User: The target is 6-carboxy-5,6,7,8-tetrahydropterin synthase from Bacteroidota.

Target sequence: MKIYSDFMISITKEFSFETAHRISNHPASCKHIHGHSYRLFVTVSADEIQENDMIIDFKELKQIINEKVIKTFDHALVLKRNDENTKLAQNIDSNIFWMEFEPTVERLLDYIRKQIQNSLAEPVFLKKLKLYETATSFGEWEK

Starting antibody Fv, numbered sequentially along each chain: VH: QVQLQESGPGLVKPSETLSLTCTVSGFSVSNGQWHWVRQAPGKGLEWLGVIAALGTTKYNTPFTSRLTISVDTSKNQFSLKLSSVTAADTAVYYCARSDYMAEVHWGQGTLVTVSS VL: EIVLTQSPDFQSVTPKEKVTITCRASQSVRNRLHWYQQKPDQSPKLLIKHVSELESGIPSRFSGSGSGTDFTLTINSLEAEDAATYYCQQLRWHPRTFGQGTKLEIK

Modelled complex:
């Protein structure tokens, strides 16, 4: 027998950003700097709807994602910190964000997950992320 | 290596404001969730509240009218102010950082005594 | 507010024995339950998160189990250094709350 307190409601908001990257050890075309129009779907939940009848205010969620994700990645070049990329960067006049791993969709997703999780106040938690790299290709993290 | 250290007066008079600061090193206070927890002498742990990176706060119900938690990113610190204190507020106060819901890093704690 | 009731409040224990501490919640907390250890004059230390996930660096003699309202911390083959007070904590319901604590002492 189901009871209403065991049902969890979640909310989702979509974001987008334009990011360039390269995969420095890739044997083919991904080793060149190239860009994607990323789409990010952020799903949050809480074990209970809060006193204000929300999981979280969409304006608050928007502020968090803009400050922790969009500001970092939108119109940025993302590179793994290594000797080759450090040398390459000496001749680039761009907004560079350095990562400790190759900036694959999997690694971007993991970084984004941490930034969002660190910014959500209890009892709100991150339930799912989808990160589309192209119109049909995406990585997904789920709690 | 993340370290948290509480500082502030060890003695506060009744009806005044208890004010503590947690200095964070090895990690940016701009990331993560930052908690205050207290422990009255010989008693258990009591969660007071949390502040998230963008300043969103959540307080334990009995403290919503008296408690303020804030962040100073320029000093890499976060702080607690508890107004209108009584002897019941005498406790060891801990600051802590949570890593997705669990308090992983704790300060050493500082005893605050409320007495005339 | 969710009350977590630990049992026992206090236990005098012999090294190498198995020790079981229970935590009962007044309402279901699903798997949103953590265990902390606090040694005398020290800060609390996270042992187990989400009922059974052992935190890095914690000895494998510690384990957790349970769900919903009934939870157990087990210490297989107690060591002298395990003398401490143990707290459960729930995070499903605001405000997050701790159990009253279970103090273990060595006989």
């Amino acid at each position: 027998m189901k009871i209403y307190s065991d049902f969890m409601i979640s909310i989702t908001k979509e974001f987008s950003f334009e990011t360039a990257h390269r995969i420095s050890n890739h044997p083919a075309s991904c080793k060149h700097i190239h860009g994607h129009s990323y789409r990010l779907f952020v799903t949050v939940s809480a074990d209970e709807i809060q006193e204000n009848d929300m999981i979280i205010d969409f304006k608050e969620l928007k502020q968090i994602i803009n400050e922790k994700v969009i500001k970092t990645f939108d119109h940025a070049l993302v590179l793994k910190r290594n000797d080759e990329n450090t040398k390459l960067a000496q001749n680039i006049d761009s907004n560079i964000f350095w990562m400790e791993f190759e900036p694959t969709v999997e690694r971007l997703l993991d970084y984004i997950r941490k930034q969002i999780q660190n910014s959500l106040a209890e009892p709100v938690f991150l339930k799912k992320l989808k990160l589309y790299e192209t119109a049909t290709s995406f990585g997904e993290w789920e709690k | 290596q993340v370290q948290l250290q509480e500082s502030g007066p060890g003695l506060v008079k009744p009806s005044e404001t208890l004010s503590l600061t947690c200095t964070v090193s090895g990690f940016s206070v701009s990331n993560g969730q930052w908690h205050w927890v207290r422990q009255a002498p010989g008693k258990g742990l009591e969660w007071l509240g949390v502040i998230a990176a963008l300043g969103t706060t959540k307080y334990n119900t009995p403290f919503t009218s008296r408690l303020t938690i804030s962040v100073d990113t320029s000093k890499n610190q976060f702080s607690l102010k508890l107004s209108s204190v009584t002897a019941a507020d005498t406790a060891v106060y801990y600051c802590a950082r949570s890593d997705y819901m669990a308090e992983v890093h704790w300060g050493q704690g500082t005893l605050v005594t409320v007495s005339s | 507010e969710i009350v977590l009731t630990q049992s026992p409040d206090f236990q005098s224990v012999t090294p190498k024995e198995k020790v079981t501490i229970t935590c009962r919640a007044s309402q279901s907390v699903r798997n949103r339950l953590h265990w902390y250890q606090q040694k005398p004059d020290q800060s609390p230390k996270l042992l187990i998160k989400h009922v059974s996930e052992l935190e890095s660096g914690i000895p494998s003699r510690f384990s957790g189990s349970g769900s919903g309202t009934d939870f157990t911390l087990t210490i297989n083959s107690l060591e002298a250094e395990d003398a401490a007070t143990y707290y459960c904590q729930q995070l499903r319901w605001h405000p997050r709350t701790f159990g009253q604590g279970t103090k273990l002492e060595i006989k």

Advisor: Every structure and binding outcome discussed here is a computed prediction, not a measurement.

User: Imagine leucine in place of heavy-chain Gly32 and glutamate in place of heavy-chain Leu54. How does affinity compare?

Advisor: Predicted affinity is lower. Neither design settles into a reliable pose, so contacts cannot explain why. The starting design remains the parent, the best so far, on which each round builds.

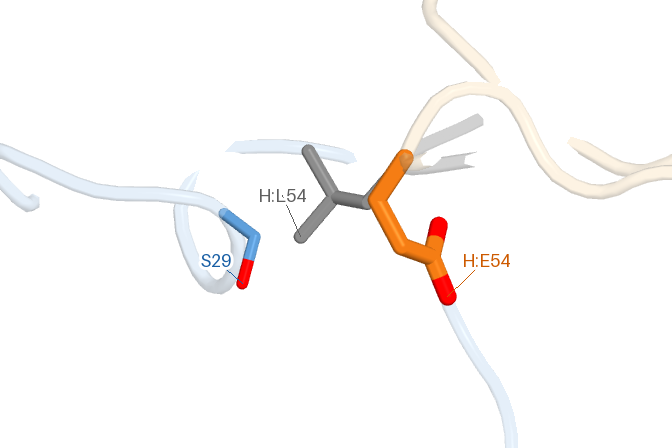
Glutamate in place of heavy-chain Leu54 with target Ser29, the old binder overlaid on the new pose (old side chain gray, new orange, target blue). The close-ups each come from a single predicted structure, whose polar contacts are dashed; a bond that most other predictions lack is treated as absent in the text.

User: Is the interaction reinforced by lysine in place of heavy-chain Thr56?

Advisor: Yes, it is predicted to be. The threonine has no dependable placement, but the complex now takes a defined pose, with the lysine lying against target Glu60 in a salt bridge. A long, positive side chain plausibly anchors the loop to this acidic spot. This variant becomes the parent.

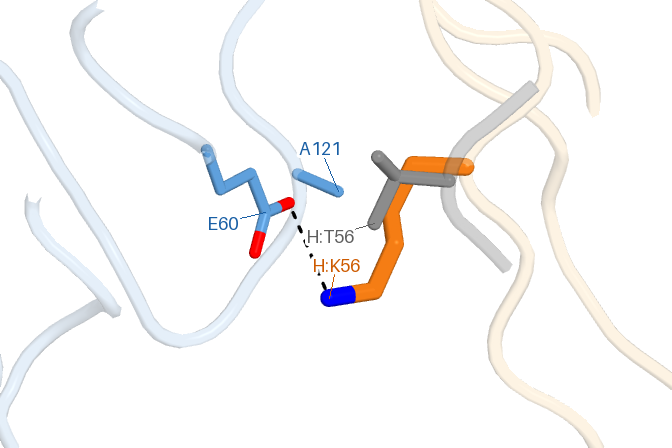
Lysine in place of heavy-chain Thr56, with target Glu60 and Ala121.

User: Does valine in place of heavy-chain Leu54 improve recognition?

Advisor: No, predicted recognition worsens sharply. The leucine rests against Gln63, Ile64 and Glu67 along a target helix, while the valine variant has no trustworthy pose. Valine is also hydrophobic, but is probably too short to cover that surface. Leucine stays.

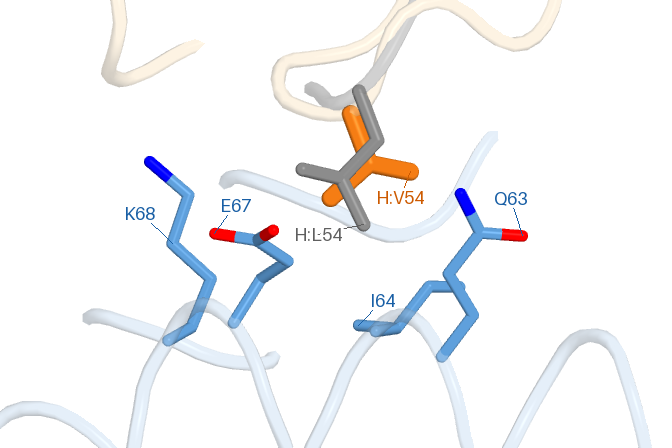
Valine in place of heavy-chain Leu54, with target Gln63, Ile64, Glu67 and Lys68.

User: What is the likely effect of asparagine in place of heavy-chain Gln33?

Advisor: A predicted gain in binding. Glutamine hydrogen-bonds to the target backbone at Gln117 and Leu120; asparagine bonds to it at Leu120 and Glu122, and also nestles against Glu122. Elsewhere, heavy-chain Ser98 gains a hydrogen bond to target Glu122, and light-chain Arg32 meets target Asp47. The shorter amide may let both chains sit closer. The change is carried forward.

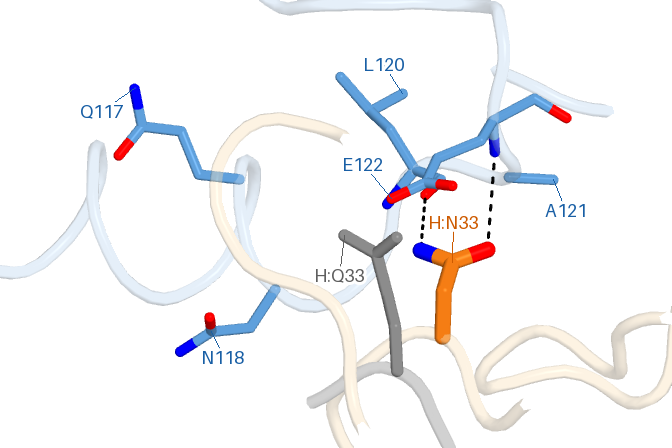
Asparagine in place of heavy-chain Gln33, with target Gln117, Leu120 and Glu122.

User: How do you rate histidine in place of both heavy-chain Asn33 and Lys56?

Advisor: Very harmful to predicted binding, so the parent stands. Heavy-chain His33 touches target Asn118 and Leu120 and keeps the bond to the Leu120 backbone, but loses hold of Glu122. Heavy-chain His56 still meets target Glu60, but with a hydrogen bond instead of a salt bridge, as suits a mostly uncharged ring, and it loses target Ala121. Either change could be responsible.

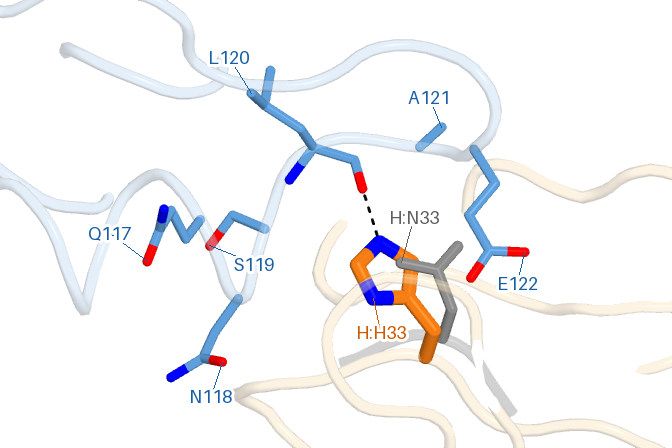
Histidine in place of heavy-chain Asn33, with target Asn118, Leu120 and Glu122.

User: Does a variant with histidine in place of heavy-chain Phe27 and glutamine in place of heavy-chain Gly32 outperform the parent?

Advisor: No, it is predicted to underperform and is dropped. Phenylalanine only grazes target Asn118, and histidine makes no lasting contact. Glycine forms a backbone-to-backbone hydrogen bond with that same Asn118, whereas glutamine merely leans on it. Heavy-chain Ser30 also loses its backbone hydrogen bond to target Lys68, and heavy-chain Leu54 leaves target Ile64. This suggests the loops shift, though neither change is tested alone.

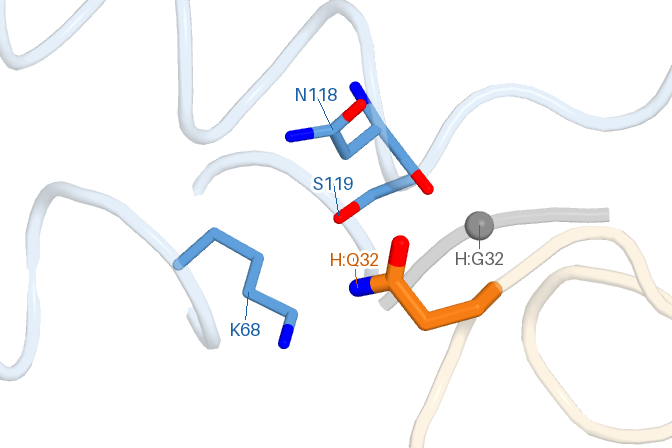
Glutamine in place of heavy-chain Gly32, with target Lys68, Asn118 and Ser119.

User: Picture tyrosine in place of heavy-chain Ala52 and leucine in place of heavy-chain Tyr100. What happens to affinity?

Advisor: It is expected to be far lower. In the parent, the alanine sits against target Ala121 and the tyrosine against target Lys143; the variant cannot be placed with confidence. A bulky ring may crowd the first site, or leucine may cover the second poorly. Neither change is kept.

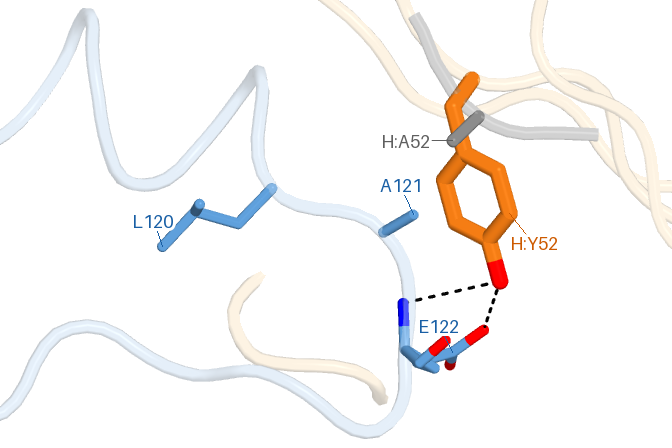
Tyrosine in place of heavy-chain Ala52, with target Leu120, Ala121 and Glu122.

User: Do asparagine in place of heavy-chain Gly32 and phenylalanine in place of light-chain Trp93 strengthen the interaction?

Advisor: No, the modelled interaction is about as strong as before. Asparagine preserves glycine's backbone bond with target Asn118 and adds contact there, while phenylalanine lies against target Glu48 as tryptophan does. Heavy-chain His35 gains a hydrogen bond to target Glu122, with no evident net benefit. Both replacements seem to do the old jobs, and the parent is retained.

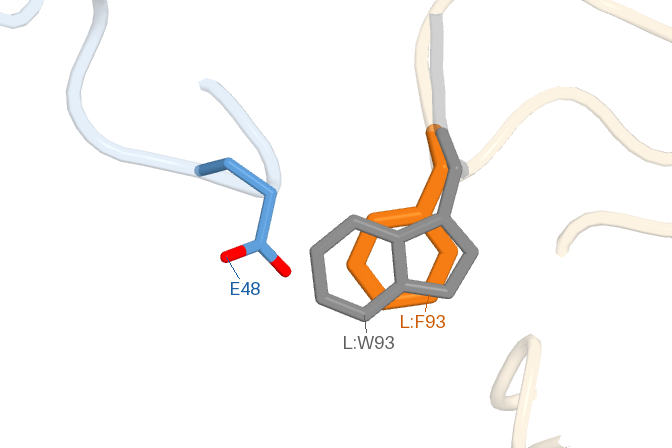
Phenylalanine in place of light-chain Trp93, with target Glu48.

User: Is recognition improved by asparagine in place of heavy-chain Ser98 and glutamine in place of heavy-chain Met101?

Advisor: No, it is predicted to be much worse. Serine's hydrogen bond to target Glu122 dwindles to a glancing touch. Methionine lies on target Glu122 and Pro123, whereas glutamine moves to target Gln117, Phe125 and Leu126, bonding to the Leu126 backbone.

Although some contacts appear elsewhere, heavy-chain Asn33 loses its hold on target Glu122, and heavy-chain Asp99 brings a negative charge near that glutamate. The pair seems to disrupt the network around it, and is discarded.

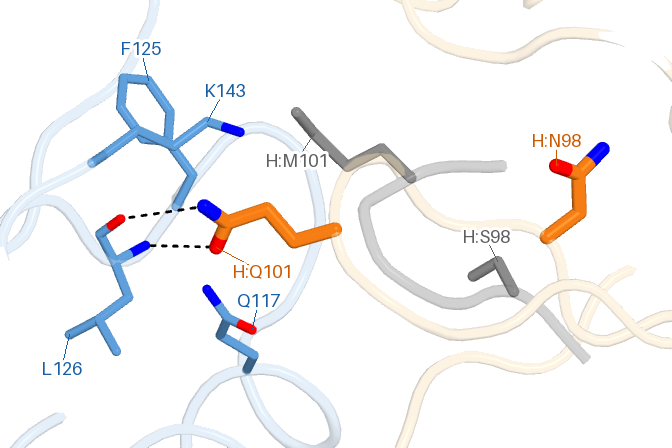
Glutamine in place of heavy-chain Met101 and asparagine in place of heavy-chain Ser98, the old binder overlaid on the new pose, with target Gln117, Phe125, Leu126 and Lys143.

User: What should I expect from leucine in place of heavy-chain Phe27 and alanine in place of light-chain Leu91?

Advisor: A gain in computed binding, so both enter the parent. Heavy-chain Phe27 only brushes target Asn118, as light-chain Leu91 does target Asp47, and neither replacement touches the target consistently. The contacts do not explain the gain, and this round cannot credit either change alone.

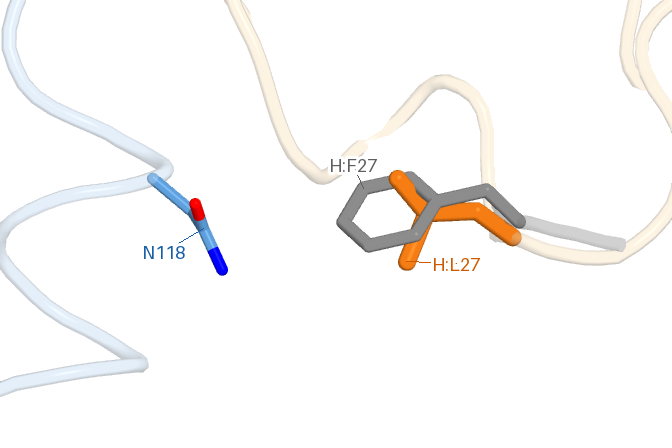
Leucine in place of heavy-chain Phe27, with target Asn118.

User: How does lysine in place of heavy-chain Asn33 rate?

Advisor: Harmful, by prediction. Lysine still touches target Glu122, but trades the bonds to the Leu120 and Glu122 backbone for one to the Gln117 backbone. Heavy-chain Leu54 picks up target Glu67, while heavy-chain Asn31 and Met101 slip off target Asn118 and Pro123, respectively. Lysine is probably too long here and, unlike an amide, cannot accept a hydrogen bond. Asparagine stays.

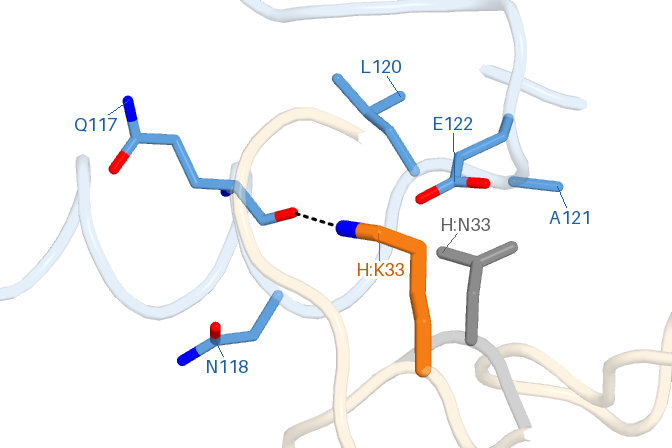
Lysine in place of heavy-chain Asn33, with target Gln117, Leu120 and Glu122.

User: Does the variant with histidine in place of heavy-chain Asp99 beat the parent?

Advisor: No, they are predicted to bind alike. Aspartate skims target Glu122, and histidine skims target Gln117, Asn118 and Glu122. Neither engages firmly, which may be why removing the negative charge matters little. The parent is unchanged.

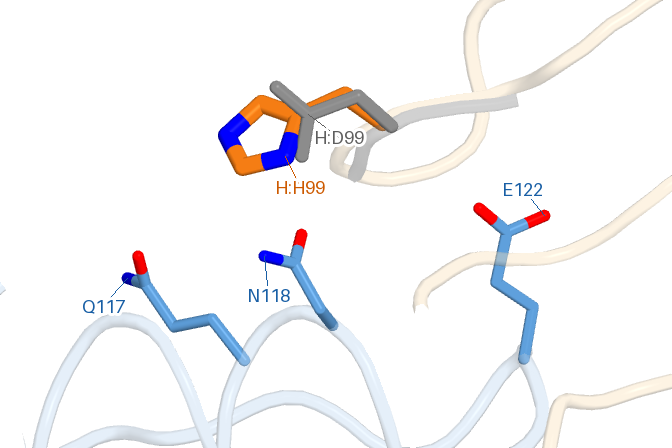
Histidine in place of heavy-chain Asp99, with target Gln117, Asn118 and Glu122.

User: Suppose the only difference is phenylalanine in place of heavy-chain Asn31. How does affinity compare?

Advisor: Predicted affinity is comparable. Asparagine hydrogen-bonds to target Lys68 and rests on Asn118. Phenylalanine gives up the bond but spreads over target Gln115 and Asn118, while heavy-chain Lys56 gains packing against target Glu60. Added contact may offset the lost bond. The change is not adopted.

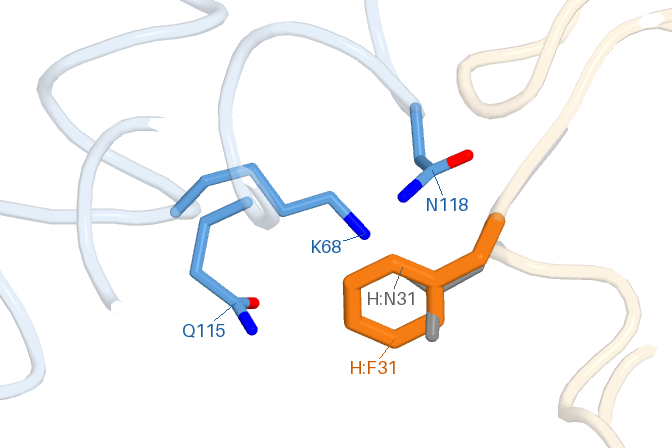
Phenylalanine in place of heavy-chain Asn31, with target Lys68, Gln115 and Asn118.

User: Does asparagine in place of heavy-chain Met101 reinforce the interaction?

Advisor: No, it is predicted to undermine it severely. The residue's backbone still bonds to target Glu122, but its packing against Glu122 and Pro123 disappears. Light-chain Arg30 gains contact with target Met8, and heavy-chain Glu103 no longer sits near the like-charged target Glu122, yet these do not compensate. Methionine's long nonpolar side chain appears important, and it stays.

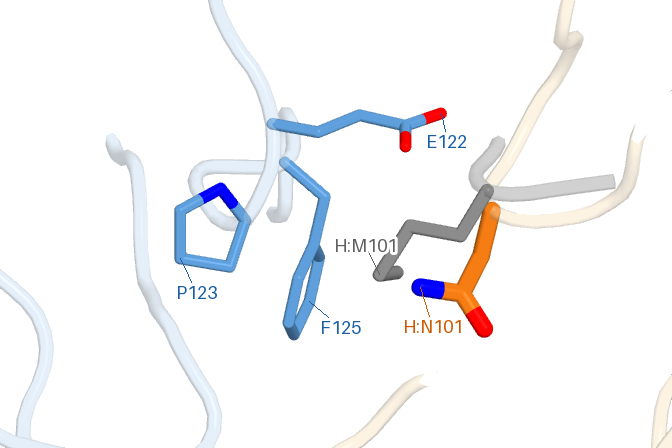
Asparagine in place of heavy-chain Met101, with target Glu122, Pro123 and Phe125.

User: Which design is best overall?

Advisor: The one with heavy-chain Leu27, Asn33 and Lys56 and light-chain Ala91. It is predicted to bind far better than the start, with a confidently modelled interface.

Its sequence: VH: QVQLQESGPGLVKPSETLSLTCTVSGLSVSNGNWHWVRQAPGKGLEWLGVIAALGKTKYNTPFTSRLTISVDTSKNQFSLKLSSVTAADTAVYYCARSDYMAEVHWGQGTLVTVSS VL: EIVLTQSPDFQSVTPKEKVTITCRASQSVRNRLHWYQQKPDQSPKLLIKHVSELESGIPSRFSGSGSGTDFTLTINSLEAEDAATYYCQQARWHPRTFGQGTKLEIK

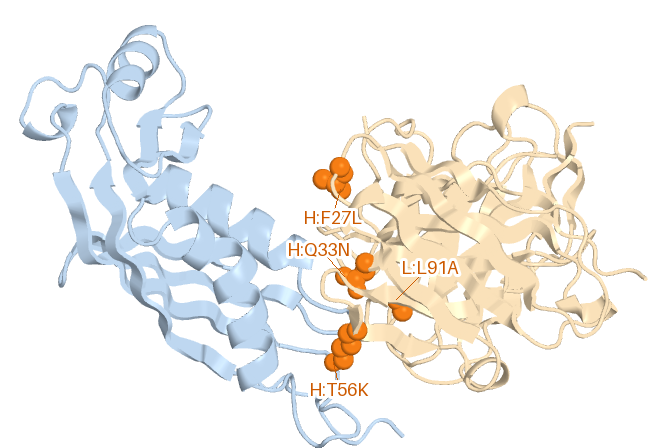
The whole final complex, target pale blue and binder pale orange, with side chains that differ from the start as orange spheres.

User: What does this target want from a binder?

Advisor: The predictions favor a close fit around target Asn118 to Pro123. On the heavy chain, that means a short amide at 33, methionine at 101 and a backbone hydrogen bond at 32, which glycine or asparagine supplies. Small Ala52, hydrogen-bonding Ser98 and aromatic Tyr100 also make contact, though they are only changed in pairs. Along the target helix, the predictions favor heavy-chain Leu54 for packing and Lys56 opposite target Glu60.

The light chain supplies positive charge, modelled but never varied: Arg30 and Arg32 pair with target Asp47, Arg92 with target Glu48, and Arg96 with target Glu122.

Heavy-chain positions 31 and 99 and light-chain position 93 tolerate the replacements tried. On the heavy chain, the predictions argue against shortening Leu54, putting longer or bulkier residues at 33, and exchanging Met101 for a polar amide.